# Minibinder design against an ASCH domain protein

The target is an ASCH domain-containing protein from Enterobacterales.

Target sequence: MKEILISIKPKYISQILKGNKTIELRKKVGRFFMPNAEIYLYSSSPVKALVAKARIKDVEKVTLKDLNERKADILKAACISEDDFDVYYNGCDSSYLIYLEGVVLFERPLSLAELRHYGFTPPQSFCYLDNELHSFLVAEGLI

Starting binder: EEQEENDSLVADNPEADDQLSKEEKLAKFEEALAEIAKNMKDAGPAFLRYKAYVVRQALRVLLQ

A model of the two together, with the target as the first chain:
């Protein structure tokens, strides 16, 4: 099982930490997005830091029809405005609902400057955690 | 390996703010402050620690 790192806007990480956002929305996922996978949260600009980890509870592929039928519930659980939802899914046939649980904020954030020493480049959406970065997180006592 | 190309709703271009105008940097800083003000009453310790870091990073970008 590979560990996942995803990029998320700071405001949505705030909602995850409050317990309001329990679903992350993606048009595409990787093959290792599965129940019990560890997922690391990289907070994008202006934070630009790895700040937290969570666990995938479940991954649900849904059609555009399902999205529209469940829109109100999805907007609430994903903490996303209707306008942003409509822009994001314009022209899409399907989506993935990534259910998150076990959220833990790191004792200290790991800045992009620090992460770059381990060959890290922030992904546009997601990447898998390599062994060098994993070893660094262990050495820092963050995992 | 499996990496997704640009998925703009849920993630920004992670390096784009290095090219922001002063006005855009100020807007990001003001947004960070507004989020703290909006959420202070229901904040747990982890949430507050994170929001403080968000403000600090936004200020760092504004002042560089």
């Amino acid at each position: 099982m590979k560990e996942i790192l995803i990029s998320i806007k700071p405001k949505y990480i705030s909602q995850i930490l409050k317990g309001n956002k329990t679903i992350e929305l993606r048009k595409k996922v990787g093959r290792f997005f599965m129940p019990n996978a560890e997922i690391y949260l990289y907070s994008s600009s202006p934070v630009k830091a790895l700040v937290a980890k969570a666990r995938i509870k479940d991954v649900e592929k849904v059609t555009l029809k399902d999205l529209n039928e469940r829109k109100a519930d999805i907007l609430k659980a994903a903490c996303i405005s209707e306008d942003d939802f409509d822009v994001y899914y314009n022209g899409c046939d399907s989506s993935y609902l990534i259910y998150l649980e076990g959220v833990v904020l790191f004792e200290r954030p790991l800045s992009l400057a620090e992460l770059r020493h381990y060959g890290f480049t922030p992904p546009q959406s997601f990447c898998y955690l390599d062994n060098e970065l994993h070893s660094f997180l262990v050495a820092e006592g963050l995992i | 390996e499996e990496q997704e190309e640009n998925d703009s709703l849920v993630a920004d271009n992670p390096e784009a703010d290095d090219q922001l105008s002063k006005e855009e940097k100020l807007a990001k800083f003001e947004e960070a402050l507004a989020e703290i003000a909006k959420n202070m009453k229901d904040a747990g310790p982890a949430f507050l620690r994170y929001k403080a870091y968000v403000v600090r990073q936004a200020l760092r970008v504004l002042l560089q």

All structures and binding outcomes here come from computation, and none has been measured.

## Helices 3 and 4 and the loop between them

Lys28→Pro: predicted binding deteriorates relative to the starting design, which remains the current lead. In helix 3, the binder's Lys28 rests against target Pro46. The variant has no reliable pose. Proline lacks a backbone NH and tends to distort helices, which may matter more than losing that contact.

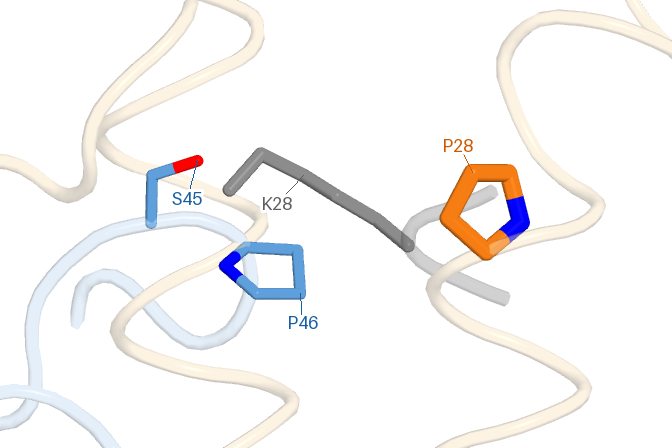
Lys28→Pro, overlaid on the earlier pose near target Ser45 and Pro46, with the old side chain gray, the new one orange and target residues blue. Dashes in these pictures mark polar contacts in a single prediction; the discussion ignores those that don't recur across predictions.

Once Glu4→Arg/Asn39→Val/Phe47→Ile/Tyr50→Arg is introduced, the design becomes a far weaker predicted binder and is dropped. In the current lead, Glu4 only grazes the target, loop residue Asn39 hydrogen-bonds to target Lys18, and Phe47 lies against target Ser14 and Lys18. The binder's Tyr50, in helix 4, nestles among target Ile13, Ser14, Leu17, Val51 and Leu105 and hydrogen-bonds to Ser43 and the Pro10 backbone. No dependable pose emerges for the variant. A charge in that largely nonpolar site is a plausible cause, but the mutations cannot be separated.

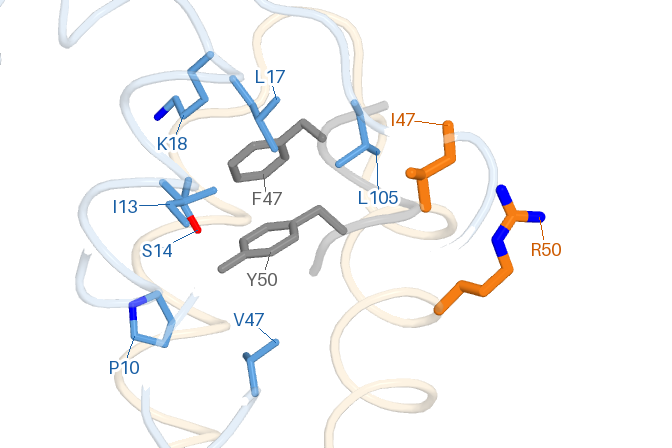
Tyr50→Arg and Phe47→Ile, overlaid on the earlier pose among target Ile13, Ser14, Leu17, Lys18 and Leu105.

## The start of helix 1

Under Glu4→Val, the modelled interface becomes neither stronger nor weaker, and the current lead stays. The glutamate brushes target Lys28 and Ser125, while valine settles against target Ser125 and Phe126. This nonpolar contact may be too peripheral to count.

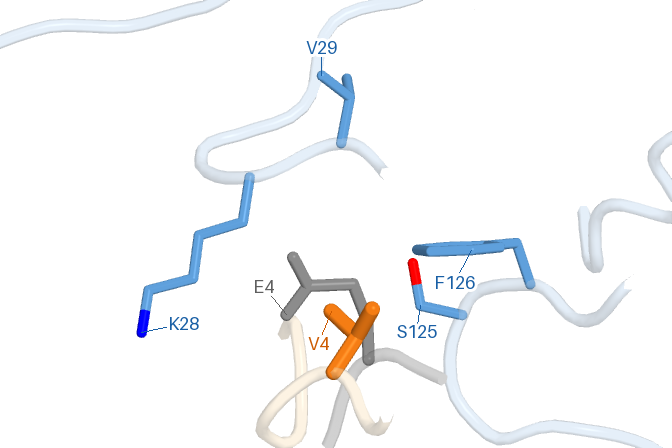
Glu4→Val beside target Lys28, Ser125 and Phe126.

As for Glu4→Gln, predicted binding is essentially unaffected, and the mutation is not kept. Glutamine removes the charge and only skims target Gln124 and Phe126. Acidic, neutral polar and nonpolar side chains all fare alike here, suggesting that little depends on this position.

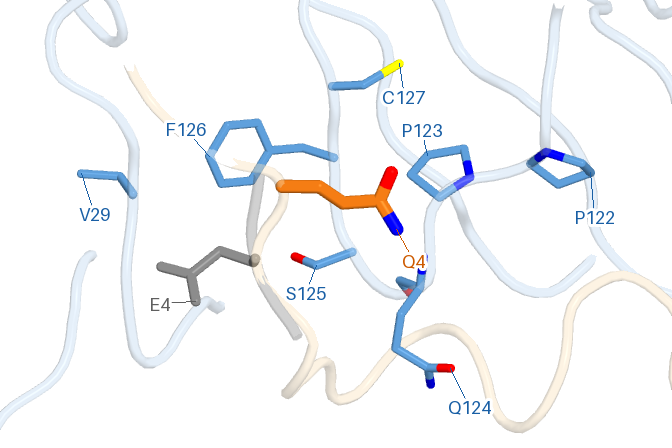
Glu4→Gln near target Gln124, Ser125 and Phe126.

## Around target Pro46 and Val47

Lys28→Glu/Ala46→Glu/Tyr53→Trp/Gln57→Tyr: computed binding deteriorates versus the current lead, which is retained. Besides the Lys28 contact with target Pro46, this alters much of the helix 4 face. There, Ala46 meets target Leu105, Tyr53 covers target Val47, Ala49 and Pro109, and Gln57 hydrogen-bonds to the target's Val47 backbone. The variant cannot be placed with confidence. Larger side chains might crowd this face, though no single mutation can be blamed.

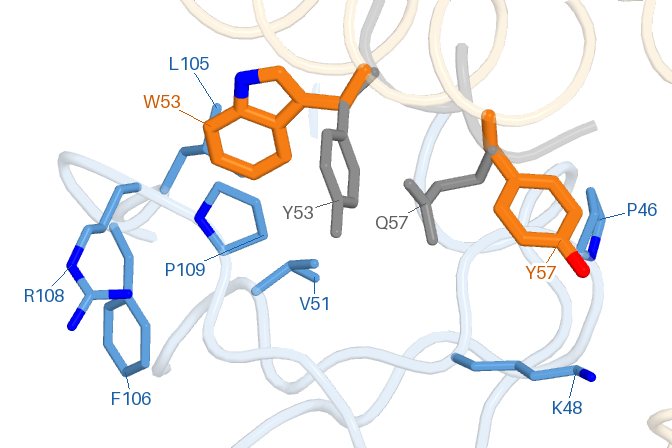
Tyr53→Trp and Gln57→Tyr near target Pro46, Lys48, Leu105 and Pro109.

With Glu5→Ser/Val10→Leu/Pro14→Asp/Lys28→Ala in place, the binder is predicted to be neither tighter nor weaker, so the set is not adopted. In helix 1, position 5 goes from no steady contact to brushing target Gln124, and Leu10 only grazes target Lys9 and Arg26, where valine packed against Arg26. In helix 2, Asp14 keeps the proline's contact with target Pro122, reaches Lys48 and hydrogen-bonds to Tyr42. The binder's Ala28 lets go of target Pro46. Gains and losses may cancel, but that contact appears dispensable, which fits helix distortion as the trouble with proline at 28.

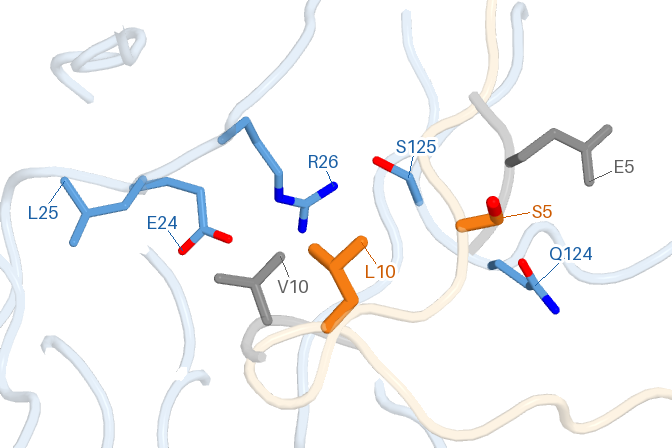
Val10→Leu and Glu5→Ser near target Leu25, Arg26, Gln124 and Ser125.

Under Asp17→Tyr, the predicted interface becomes far stronger, and this variant becomes the current lead. The aspartate, in helix 2, hydrogen-bonds to target Ser45 and forms a salt bridge with Lys48. Tyrosine instead lies across target Ser45, Pro46 and Lys48. An aromatic ring suits a proline ring and the hydrocarbon stretch of a lysine, and burying them probably repays more than exposed polar bonds that compete with water.

The pose also shifts. The binder's Asp12 gains contacts with target Ser44 and Ser45, while the hydrogen bonds from Asn39, Lys51 and Gln57 to target Lys18, Ser14 and Val47, respectively, are lost. Some of the benefit may come from this reseating.

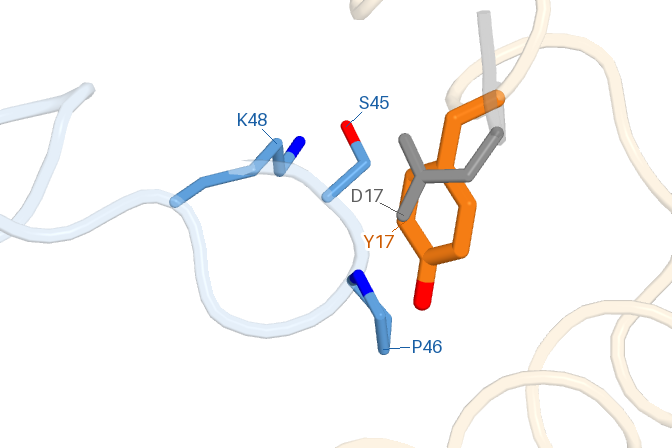
Asp17→Tyr beside target Ser45, Pro46 and Lys48.

## Helix 1 and the target's first helix

For Gln3→Glu, modelled binding is about unchanged, and the current lead stands. The glutamine brushes target Phe126, and the glutamate brushes target Lys28 without forming a salt bridge. A new hydrogen bond from the binder's Ser8 backbone to target Lys9 brings no evident benefit.

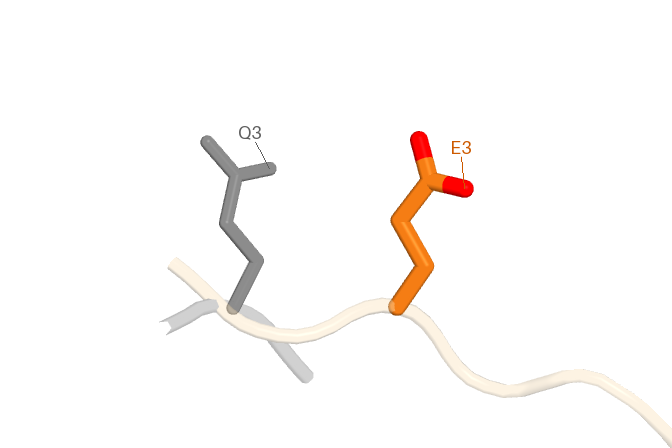
Gln3→Glu, with the old binder overlaid on the new pose and no target residue close enough to be drawn.

Glu5→Gln/Leu9→Arg/Asp18→Ala/Glu35→Arg: predicted binding deteriorates sharply versus the current lead, and the variant is discarded. Before mutation, Glu5 lies against target Lys28, and Leu9 packs against target Ile80 and Tyr88 while its backbone hydrogen-bonds to Lys9. The binder's Asp18 pairs with target Lys48, and its Glu35, in helix 3, rests on target Lys11. Afterwards no trustworthy pose is found. The set removes a hydrophobic contact and makes the binder more positive opposite a lysine-rich surface, and either could contribute.

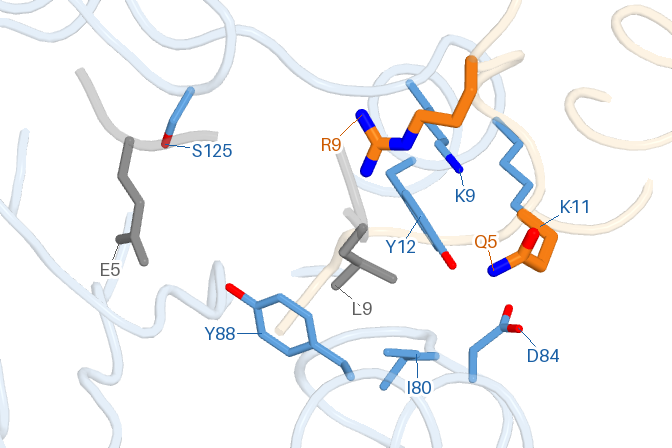
Leu9→Arg and Glu5→Gln, overlaid on the earlier pose near target Lys9, Tyr12, Ile80 and Tyr88.

Once Asn39→Glu is introduced, the design is expected to be a much weaker binder, and it is set aside. In the current lead, this loop residue hydrogen-bonds to target Lys18 through its backbone. Glutamate might seem a natural partner for lysine, yet the variant has no convincing pose. Asparagine adopts turn geometries that glutamate tolerates less well, so the loop's shape may be at stake.

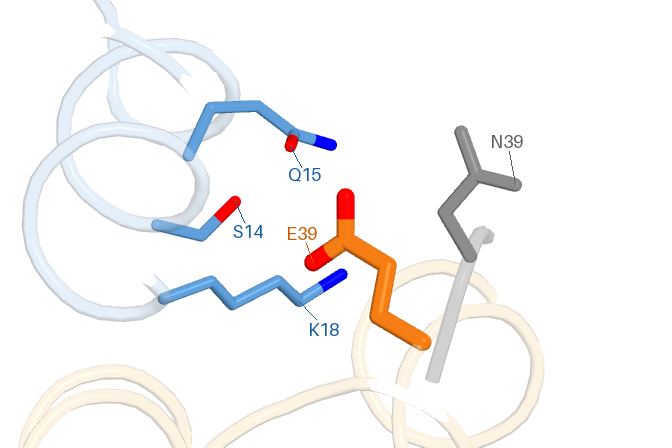
Asn39→Glu, overlaid on the earlier pose near target Ser14, Gln15 and Lys18.

Under Glu5→Ser/Val10→Leu/Asp12→Gly/Arg49→Asn, the computed interface becomes stronger, and the whole set is carried forward as the current lead. Where Val10 touched target Arg26 and Ser125, Leu10 packs among target Tyr12, Leu25 and Tyr88 and forms a backbone-to-backbone hydrogen bond with Lys9. Loop residue Gly12 gives up the aspartate's hydrogen bonds to target Ser45 and only skims Lys9 and Ser44. Ser5 trades packing on target Lys28 for a light touch on Gln124. In helix 4, Asn49 hydrogen-bonds to the target's Glu107 backbone, replacing arginine's contact with Leu105.

The pose moves again: Asp7 now hydrogen-bonds to target Ser125 and Leu9 reaches target Val87, while Pro14, Ala32 and Ile36 lose contact with target Pro122, Pro46 and Pro10, respectively. Leucine's nonpolar site is an appealing explanation, but Ser5 and Leu10 also appeared in an earlier set with no net effect. They may need Tyr17 or the flexible Gly12, and no mutation earns the credit alone.

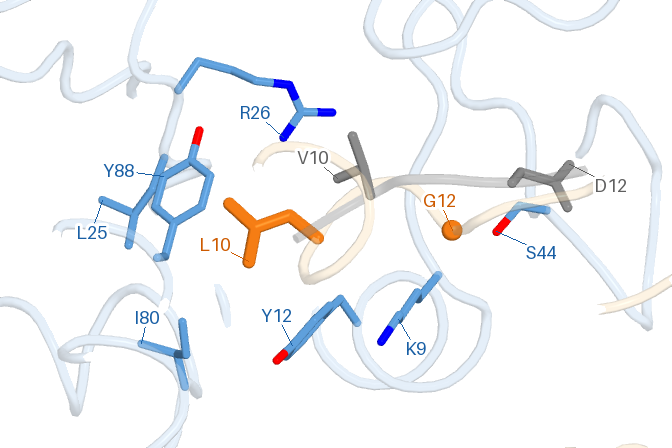
Val10→Leu and Asp12→Gly among target Lys9, Tyr12, Leu25, Arg26, Ser44 and Tyr88.

In the case of Ala11→Ile, predicted binding suffers, and alanine stays. At the end of helix 1, Ala11 sits against target Ser7 and hydrogen-bonds through its backbone to Ser44. Isoleucine keeps both and adds target Arg26, Gln124 and Ser125. Elsewhere, Leu10 reaches target Ile80 and Met40 reaches target Lys18, but the binder's Asp7 loses its hydrogen bonds to target Tyr88 and Ser125. The branched side chain may displace those bonds, at a cost the extra packing does not cover.

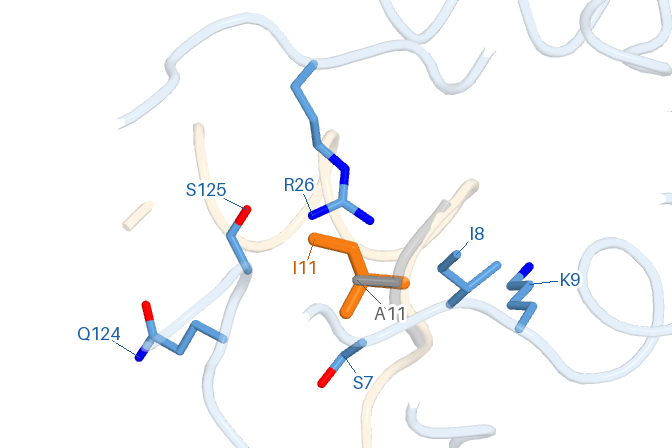
Ala11→Ile among target Ser7, Arg26, Gln124 and Ser125.

## The helix 4 face and target Lys18

Asp18→Glu/Lys38→Tyr/Ala46→Arg/Tyr53→Glu: modelled binding deteriorates greatly versus the current lead, and the set is rejected. Glu18 preserves the salt bridge to target Lys48, and Tyr38 loses a faint contact with target Lys18. Arg46 extends alanine's contact with target Leu105 to Phe106 and forms a salt bridge with Glu107. The clearest loss is at binder position 53. Tyrosine spans target Val47, Ala49, Pro109 and Ser111 and hydrogen-bonds to the Val47 and Lys48 backbones, whereas glutamate keeps only Pro109. Removing the ring is the likeliest cause, though it is not tested alone.

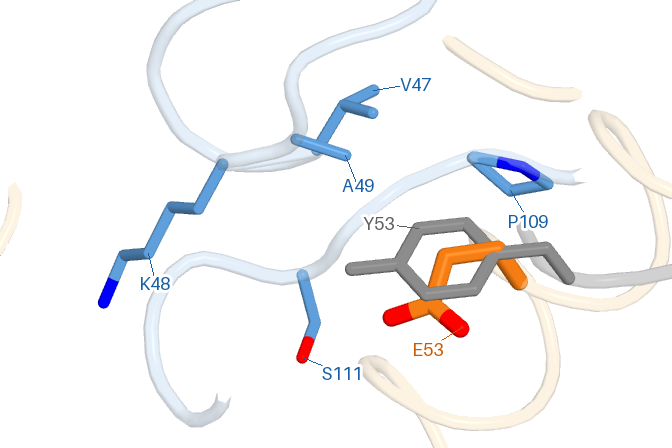
Tyr53→Glu near target Val47, Lys48, Ala49, Pro109 and Ser111.

Once Asn39→Glu is introduced into this newer lead, the design again becomes a far weaker predicted binder and is not kept. Here the asparagine scarcely reaches target Lys18, and glutamate does form a salt bridge with it. Despite new hydrogen bonds from Asn6, Ala11 and Asn13, the binder loses the Asp18 salt bridge to target Lys48, Phe29's packing on target Pro46 and Glu35's on target Lys11. Both results with glutamate fit the idea that this loop helps position the helices.

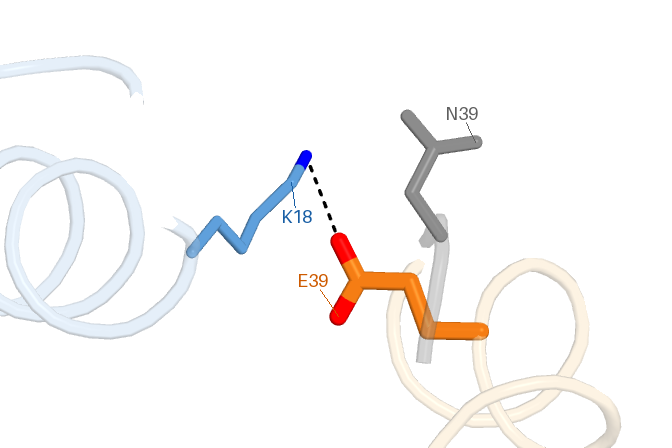
Asn39→Glu beside target Lys18.

Under Glu35→Val, the interface is predicted to become weaker, so glutamate is retained. It lies along target Lys11, hydrogen-bonds to Gln15 and forms a salt bridge with Lys18. Valine touches target Lys11, Ser14 and Gln15 and bonds to Lys18 through its backbone, but offers no charge. The binder's Tyr53 also loses its hydrogen bonds to the target backbone. This basic, polar patch seems to prefer a long acidic side chain.

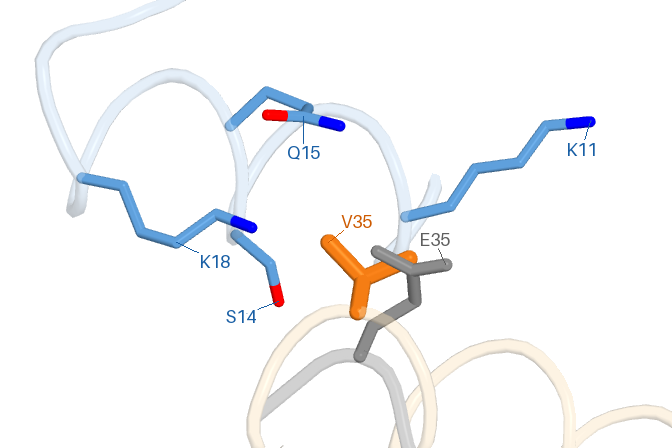
Glu35→Val among target Lys11, Ser14, Gln15 and Lys18.

## Helix 2 and the binder's N-terminus

With Tyr17→Asp, computed binding suffers badly, and tyrosine stays. Aspartate restores the hydrogen bond to target Ser45 and the salt bridge to Lys48, but gives up the packing on Pro46. The binder's Asp18 loses its own bridge to Lys48, so one acid merely replaces another, and Tyr53 loses its bond to the target's Val47 backbone. New contacts from Ala11 and Pro14 do not compensate. The reversal supports the ring's importance in a second background.

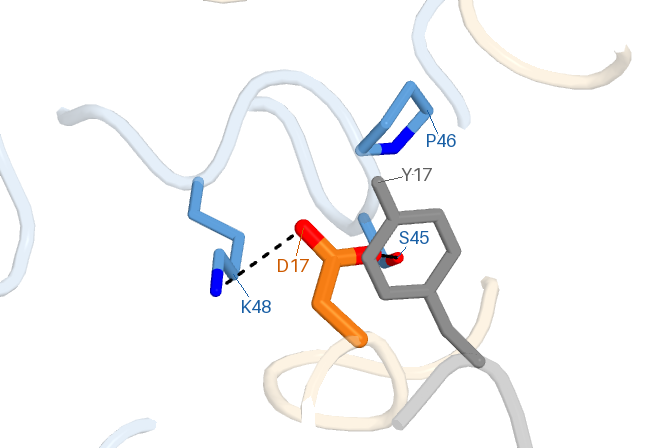
Tyr17→Asp beside target Ser45, Pro46 and Lys48, with the old binder overlaid on the new pose.

Gln3→Glu: predicted binding holds steady versus the current lead, and the mutation is left out. Glutamine now grazes target Lys28, and glutamate rests on target Phe126. As before, this end of helix 1 seems to contribute little.

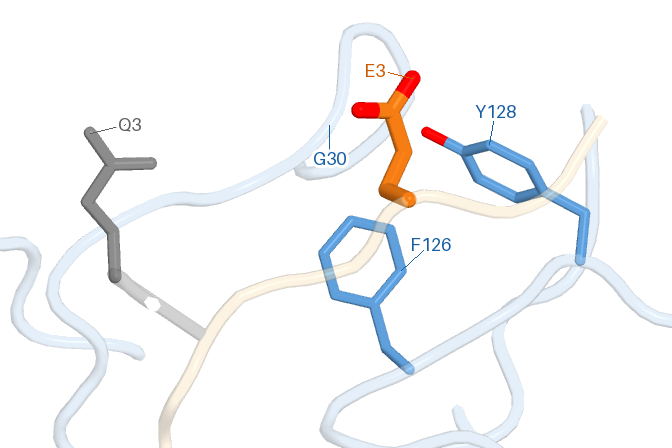
Gln3→Glu near target Gly30, Phe126 and Tyr128, with the old binder overlaid on the new pose.

## The complex as a whole

The best design carries Glu5→Ser/Val10→Leu/Asp12→Gly/Asp17→Tyr/Arg49→Asn. It is predicted to bind far better than the starting design, with a confidently modelled interface.

Final binder: EEQESNDSLLAGNPEAYDQLSKEEKLAKFEEALAEIAKNMKDAGPAFLNYKAYVVRQALRVLLQ

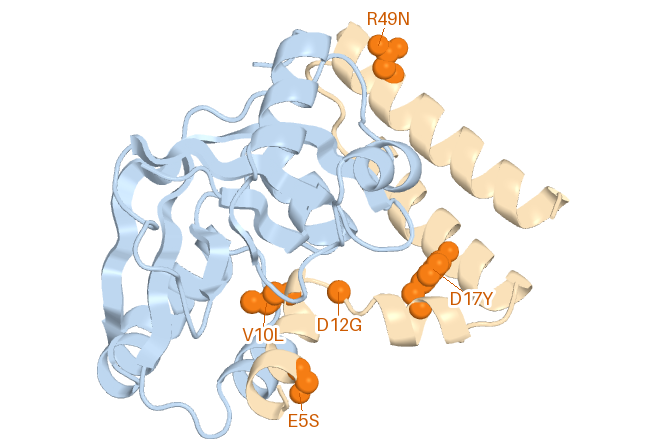
The final complex, with the target pale blue, the binder pale orange and side chains that differ from the start shown as orange spheres.

## What this target wants

The predictions most clearly favor tyrosine over aspartate at binder position 17, lying across target Ser45, Pro46 and Lys48. Single mutations also support a small residue at 11, glutamate at 35 facing target Lys11, Gln15 and Lys18, and asparagine in the loop at 39.

Modelled contacts and grouped mutations suggest the rest. Helix 1 offers leucines at 9 and 10 to the nonpolar patch around target Tyr88, with Asp7 hydrogen-bonding alongside and Gly12 following. The binder's Asp18 pairs with target Lys48, and its Phe29 helps cover target Pro46. Helix 4 presents Ala46, Phe47, Tyr50, Tyr53 and Val54 to the largely hydrophobic surface of target Leu17, Val47, Val51, Leu105 and Pro109, with Asn49 bonding at the edge. Binder positions 3 and 4 tolerate the single mutations tried.

The predictions disfavor aspartate at 17, proline at 28, isoleucine at 11, valine at 35, glutamate at 39 and, less certainly, charges at 9, 50 or 53. Across these models, a new salt bridge or extra packing is a poor trade when it unsettles contacts elsewhere.